# Editing a minibinder against a Nocardioides SRPBCC family protein

Target sequence: MEMPHTPEQAFTYLVDPRNRPEWQSSLLSVDVPDDEEPHLGQAWTELTVVGVRPSLVVTELVPYRTWAEVGTWRGVRASLRLRFTAMSGGCRVTAEGEVSGSGLYAVAAGSSGLLAKRAIAADLRTAGHRIAARLEGPPNE

Starting 75-residue binder: MTREEKIARYRALVDEYERLVLERYRRENGDDVDEEDVRAVRQLVALLRVQVAPFLPDVSEELEREMRELIEELR

Backbone model:
């Protein structure tokens, strides 16, 4: 996904769990301290629109280049990694995700993993618009 | 095909997939079926429906093909 924003702008917005409900369409809210800056090992819980409540932890954080998380819920584990590559006129954000599960959850999670990749790409497009709105600031200039 | 027809076709495939997953689970486990696991599978499938809805009409053929493949693996 390409955005007309610097890697610093994209990274700063996307890795902060307080911003996640603004751009992730499946998510209603996050439960994370509001005075906590993003950091390696940061943990929070989420509430999805269907009542699933995963626990999340940041597993990788290289400023302005790479961010990763792992979420767990019952027998399901999901990972997401974002890479930020500078390019002329903006940033390329690359998403990698994996969903796995045990027993019955392996079958359902496997199929959800393929489609979750498409959903993440759409959510990143939304994030690009939200970042643009923040950068424009107050109207009438 | 209209947007509404594309949405309905895909939803029917997802419903069939969910039913087959749960039928297989019940058949393989008999009296050992945990109804909380059944509810969790339904929640995961419901999440799938939410995640694809924003782009479904534009990529429906690809998504339908993938879902049919998953269904055939269960039959």
């Amino acid at each position: 996904m390409e955005m007309p924003h610097t890697p610093e702008q994209a990274f700063t917005y996307l890795v902060d769990p307080r911003n996640r409900p603004e751009w992730q369409s499946s998510l209603l809210s996050v439960d994370v301290p509001d005075d906590e800056e993003p950091h390696l090992g940061q943990a929070w819980t989420e509430l999805t629109v269907v009542g699933v409540r995963p626990s999340l932890v940041v597993t990788e954080l290289v400023p302005y280049r790479t961010w990763a998380e792992v979420g767990t819920w019952r027998g399901v584990r999901a990972s997401l990694r974002l890479r930020f590559t500078a390019m002329s006129g903006g940033c390329r954000v690359t998403a990698e995700g994996e969903v796995s599960g045990s027993g019955l959850y392996a079958v359902a999670a496997g199929s959800s993993g393929l489609l979750a990749k498409r959903a993440i790409a759409a959510d990143l497009r939304t994030a690009g618009h939200r970042i643009a709105a923040r950068l424009e600031g107050p109207p009438n200039e | 095909m209209t947007r509404e027809e594309k949405i309905a076709r895909y939803r029917a495939l997802v419903d069939e997939y969910e039913r087959l997953v749960l039928e297989r689970y019940r058949r393989e486990n008999g009296d050992d079926v945990d109804e909380e696991d059944v509810r969790a599978v339904r929640q995961l499938v419901a999440l799938l429906r939410v995640q694809v809805a924003p782009f479904l009409p534009d990529v429906s053929e690809e998504l339908e093909r993938e879902m049919r493949e998953l269904i055939e693996e269960l039959r």

All structures here are models, so read every effect on binding as a prediction, not a measurement.

## Helix 2 and its neighbors

Problem: The starting binder is our first template, the design to beat. Its L44 (helix 2) rests against target W73, V76 and Y105, and its E66 (helix 3) grazes target L115. Does the L44->M + E66->K candidate hold on as well?

Solution: No, it is predicted to hold on less well. Its placement is uncertain, so contacts cannot explain why.

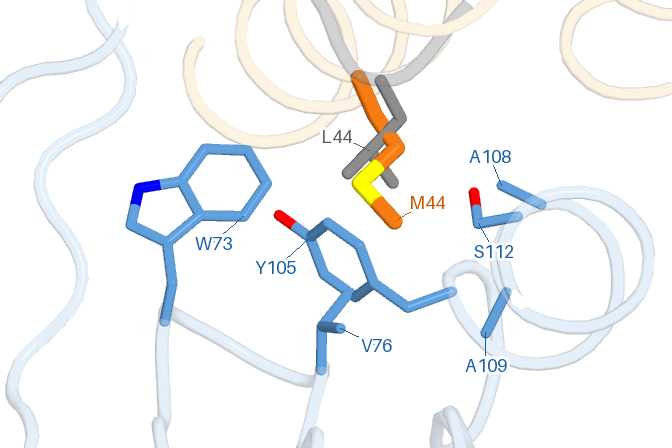
L44->M near target W73, V76 and Y105, with the old side chain gray, the new one orange and target residues blue. Each close-up shows one of several predicted models, with close polar atoms joined by dashes; only those that persist from model to model count as bonds in the text.

Problem: In helix 2, Q43 hydrogen-bonds to target V50's backbone and touches target V52 and W73, while A46 meets target V50. Does Q43->I + A46->I weaken the interaction?

Solution: Yes, greatly, and the prediction gives no reliable pose. Isoleucine cannot make glutamine's hydrogen bond, which may contribute.

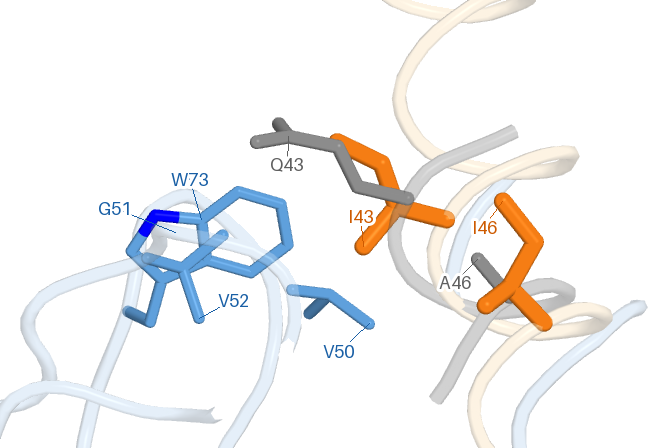
Q43->I + A46->I beside target V50, V52 and W73.

Problem: Y25 (helix 1) lies against target L104, and A46 against target V50. Which binds more strongly, Y25->R + A46->M or the template?

Solution: The template, by a wide predicted margin. The candidate has no dependable placement, but losing an aromatic cover for target L104 could hurt.

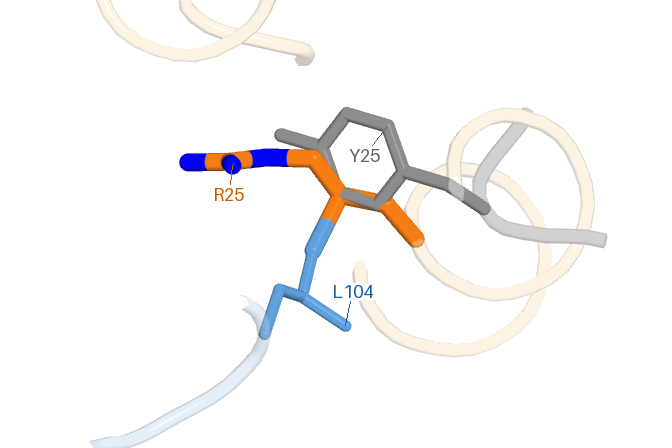
Y25->R beside target L104.

## Along the target helix

Problem: In helix 1, E18 has no steady contact and V21 brushes target L104 and V107. L48 (helix 2) meets target L115. Up, down or flat: binding after E18->F + V21->R + L48->F?

Solution: Up, in the prediction, making this the template. R21 lies against target V107, F18 grazes target L104 and V107, and F48 keeps the leucine's contact. Larger side chains may cover this greasy helix better, though no edit is isolated.

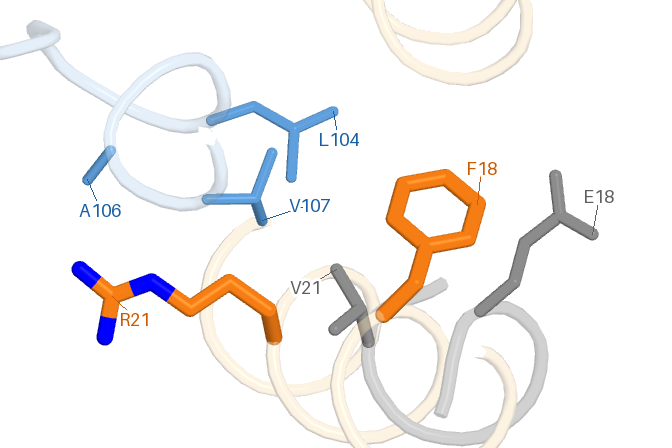
V21->R + E18->F near target L104, A106 and V107.

Problem: K6 (helix 1) has no steady contact, and L44 now touches target W73, V76 and A108. Would K6->R + L44->F strengthen the grip?

Solution: Yes, the modeled grip strengthens, and both edits are kept. F44 meets target W73, A108 and S112, while F48 gains target S111 and S112. R6 makes no lasting contact, so the ring filling this space is the likelier cause.

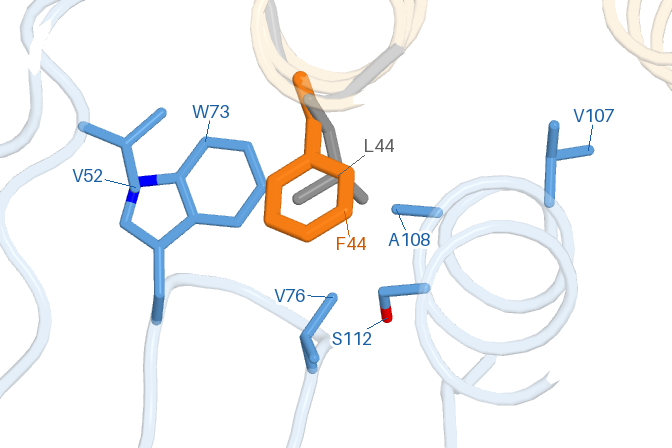
L44->F among target W73, A108 and S112.

Problem: V41 (helix 2) nestles against target L104, Y105 and V107, while A46 skims target V50. Following V41->H + A46->V, how does binding compare with the template's?

Solution: It is predicted to be far worse, with no trustworthy pose. A larger, polar histidine may fit poorly in valine's hydrophobic niche.

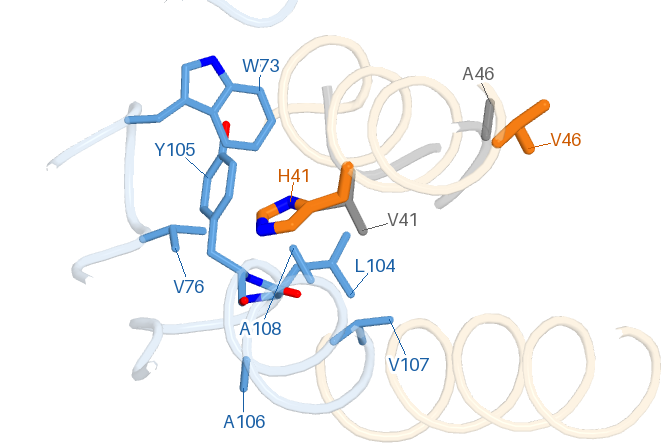
V41->H + A46->V overlaid on the template's pose, near target L104, Y105 and V107.

Problem: A46 skims target V50, and its neighbor L47 presses on target T48 and V50. Does the A46->R + L47->A candidate hold on as well?

Solution: Yes, even better by prediction, so it becomes the template. R46 has no steady contact, and A47 still touches target V50. F44 gains that valine, and binder Q51 reaches target V49. Trimming position 47 may let this loop settle closer.

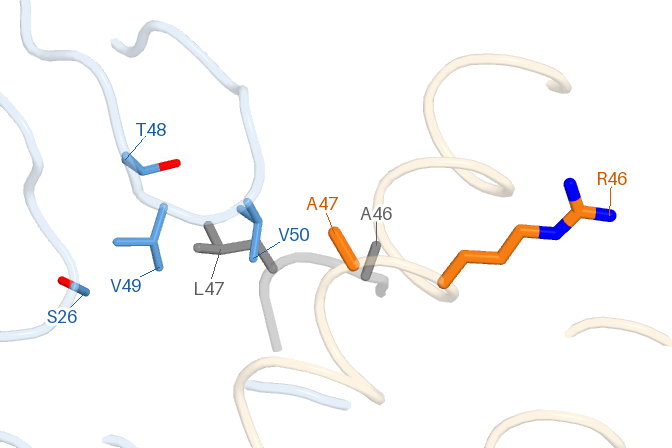
L47->A + A46->R beside target T48, V49 and V50.

Problem: R21 hydrogen-bonds to target G103's backbone and leans on target V107, while A47 meets target V50. Does R21->V + A47->L weaken the interaction?

Solution: Yes, predicted binding falls sharply, and the pose becomes uncertain. Valine cannot supply that hydrogen bond, and leucine may crowd the loop. Both residues were in the starting binder, so their effect probably depends on their surroundings.

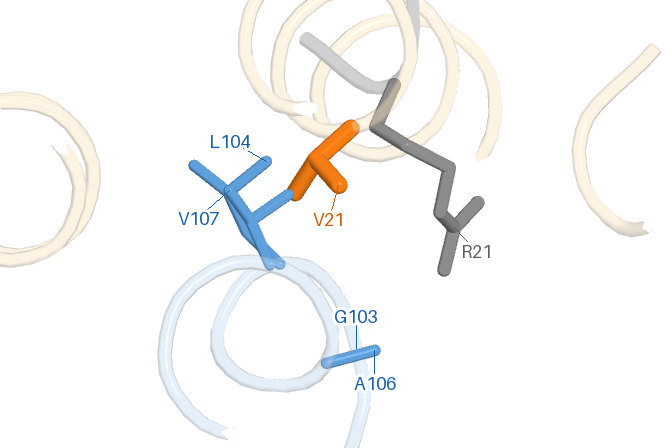
R21->V overlaid on the template's pose, near target G103, L104 and V107.

## Charged edges and the packing between them

Problem: E36 (helix 2) only grazes target R74, as V59 (a loop) does target R118. Which binds more strongly, E36->D + V59->D or the template?

Solution: The candidate is predicted stronger and takes over as template. D36 forms a salt bridge with target R74. D59 has no steady contact, but binder E62 regains a bridge to target R118. Better charge pairing at both edges plausibly helps.

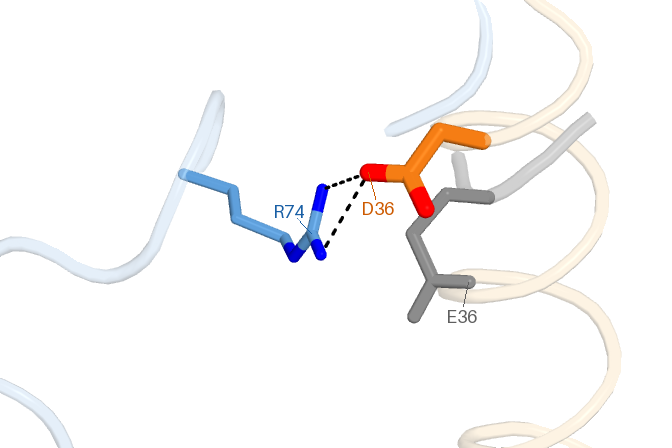
E36->D beside target R74.

Problem: In helix 1, Y17 covers target V107 and L22 touches target L104. Up, down or flat: binding after Y17->Q + L22->M?

Solution: Far down, the model predicts. Q17 meets target S111 instead, M22 touches target L104 and V107, and R21 loses target L104 and A106. Giving up the aromatic ring may unsettle this patch.

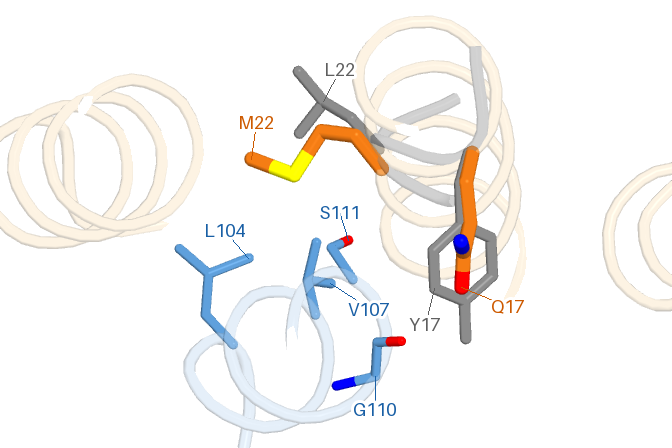
Y17->Q + L22->M near target L104, V107 and S111, with the old binder overlaid on the new pose.

Problem: D36 pairs with target R74, and F48 sits among target V50, S111, S112 and L115. Would D36->V + F48->W strengthen the grip?

Solution: No, the predicted grip weakens. W48 keeps the same partners, but V36 only brushes target R74, and binder D37 loses its bridge there too. The lost charge pairs are a plausible cost.

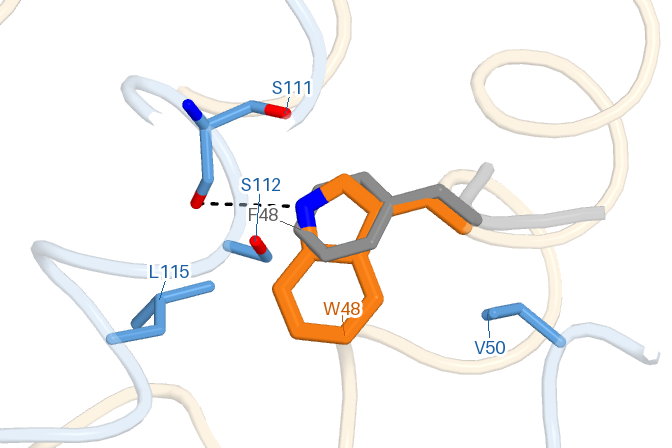
F48->W among target V50, S111, S112 and L115.

## Helix 3 and the aromatic center

Problem: F44 contacts target V50, W73, A108 and S112. In helix 3, E62 pairs with target R118 and L70 rests on target G110. Following F44->Y + E62->T + L70->R, how does binding compare?

Solution: It is predicted to be worse, in a different pose. Y44 moves to target S112, L115, A116 and A119, T62 grazes target R53, and R70 hydrogen-bonds to target L28's backbone. A hydroxyl or charge at formerly greasy sites, or the lost bridge, could drive the shift.

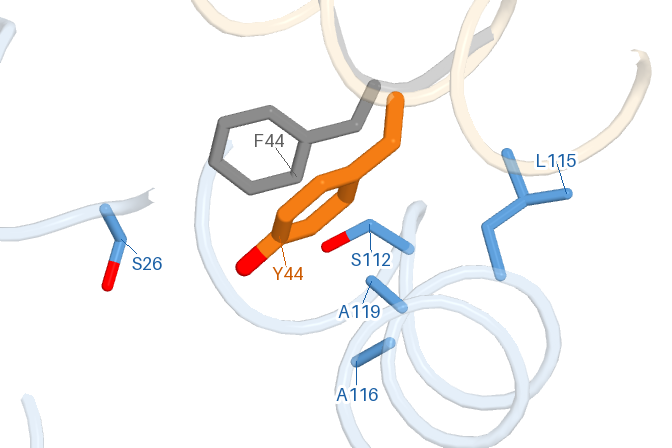
F44->Y near target S112, L115 and A116, with the old binder overlaid on the new pose.

Problem: F48 sits among target V50, S111, S112 and L115, and loop residue P57 skims target L115 and R118. Does the F48->W + P57->A candidate hold on as well?

Solution: No, it is expected to hold on far less well. W48 loses target V50, A57 has no steady contact, and binder R21 and F55 shed contacts. Tryptophan may be too bulky, or proline may brace the loop.

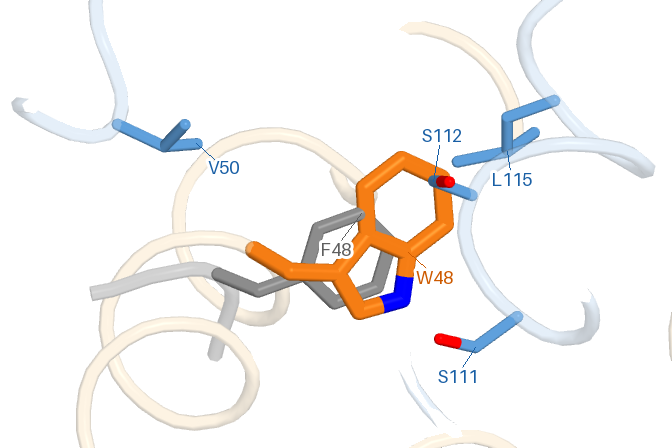
F48->W near target V50, S111, S112 and L115.

Problem: D36 pairs with target R74, and L63 (helix 3) lies against target L114, L115 and R118. Does D36->I + L63->A weaken the interaction?

Solution: Yes, in the prediction. Both new residues barely reach those partners, and D37's bridge to target R74 disappears again. Lost charge pairing and a shortened side chain could each contribute.

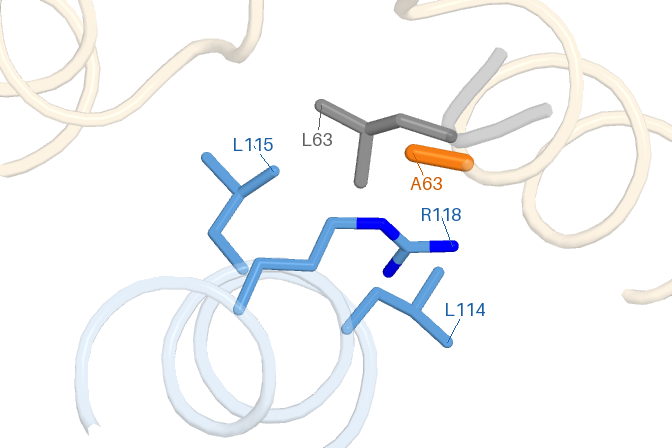
L63->A beside target L114, L115 and R118.

Problem: A47 touches target V50, and L63 meets target L114, L115 and R118. Which binds more strongly, A47->V + L63->E or the template?

Solution: Neither; they are predicted to be about equal, and the template stays. V47 keeps its contact, and E63 touches both target leucines while bridging to target R118. Binder Q51 and V52 lose contacts, perhaps offsetting that gain.

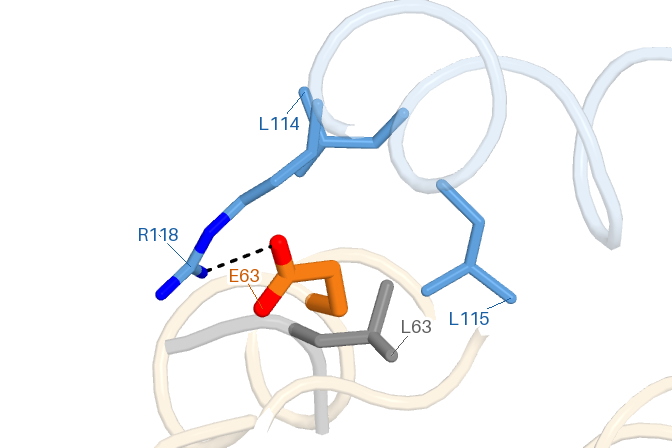
L63->E beside target L114, L115 and R118.

Problem: F18 now rests on target V107, while D36 and E62 pair with target R74 and R118. Up, down or flat: binding after F18->I + D36->S + E62->M?

Solution: Steeply down, as modeled, without a reliable pose. Removing an aromatic ring and charges at both edges is probably too much together.

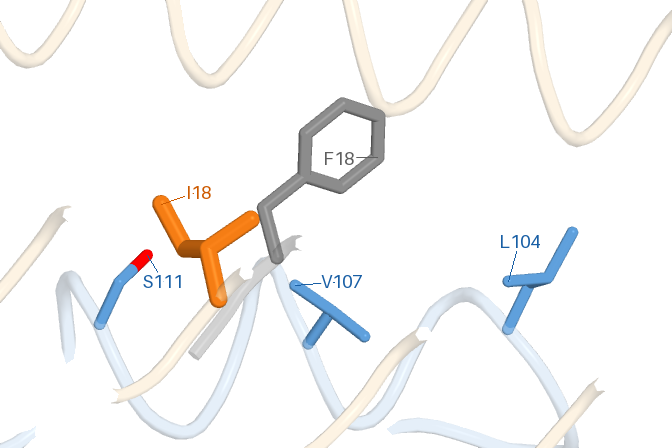
F18->I near target L104, V107 and S111.

## What this target wants

The best design carries K6->R + E18->F + V21->R + E36->D + L44->F + A46->R + L47->A + L48->F + V59->D. It is predicted to bind far better than the start, with a confidently modeled interface.

Final sequence: MTREERIARYRALVDEYFRLRLERYRRENGDDVDEDDVRAVRQFVRAFRVQVAPFLPDDSEELEREMRELIEELR

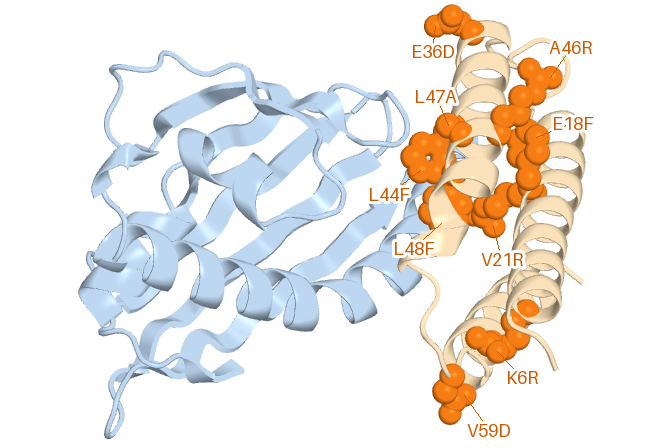
The final complex, with the target pale blue, the binder pale orange and changed side chains as orange spheres.

Since edits came in groups, preferences at single positions are inferences. The predictions favor broad cover of target L104 and V107 by binder Y17, F18, R21, L22 and Y25, with a compact hydrophobic V41. At the center they favor phenylalanines at binder 44 and 48, spanning target V50, W73, S112 and L115, beside a small residue at 47.

At the edges they favor acids: binder D36 and D37 for target R74, and binder E62 and E66 for target R118, with E66 also reaching target K117. Binder 63 seems to need enough length to reach target L114 and L115, as leucine or glutamate.

The predictions disfavor candidates that remove those acids, strip aromatic rings from helix 1, put histidine at binder 41, or swap the central phenylalanines for tyrosine at 44 or tryptophan at 48.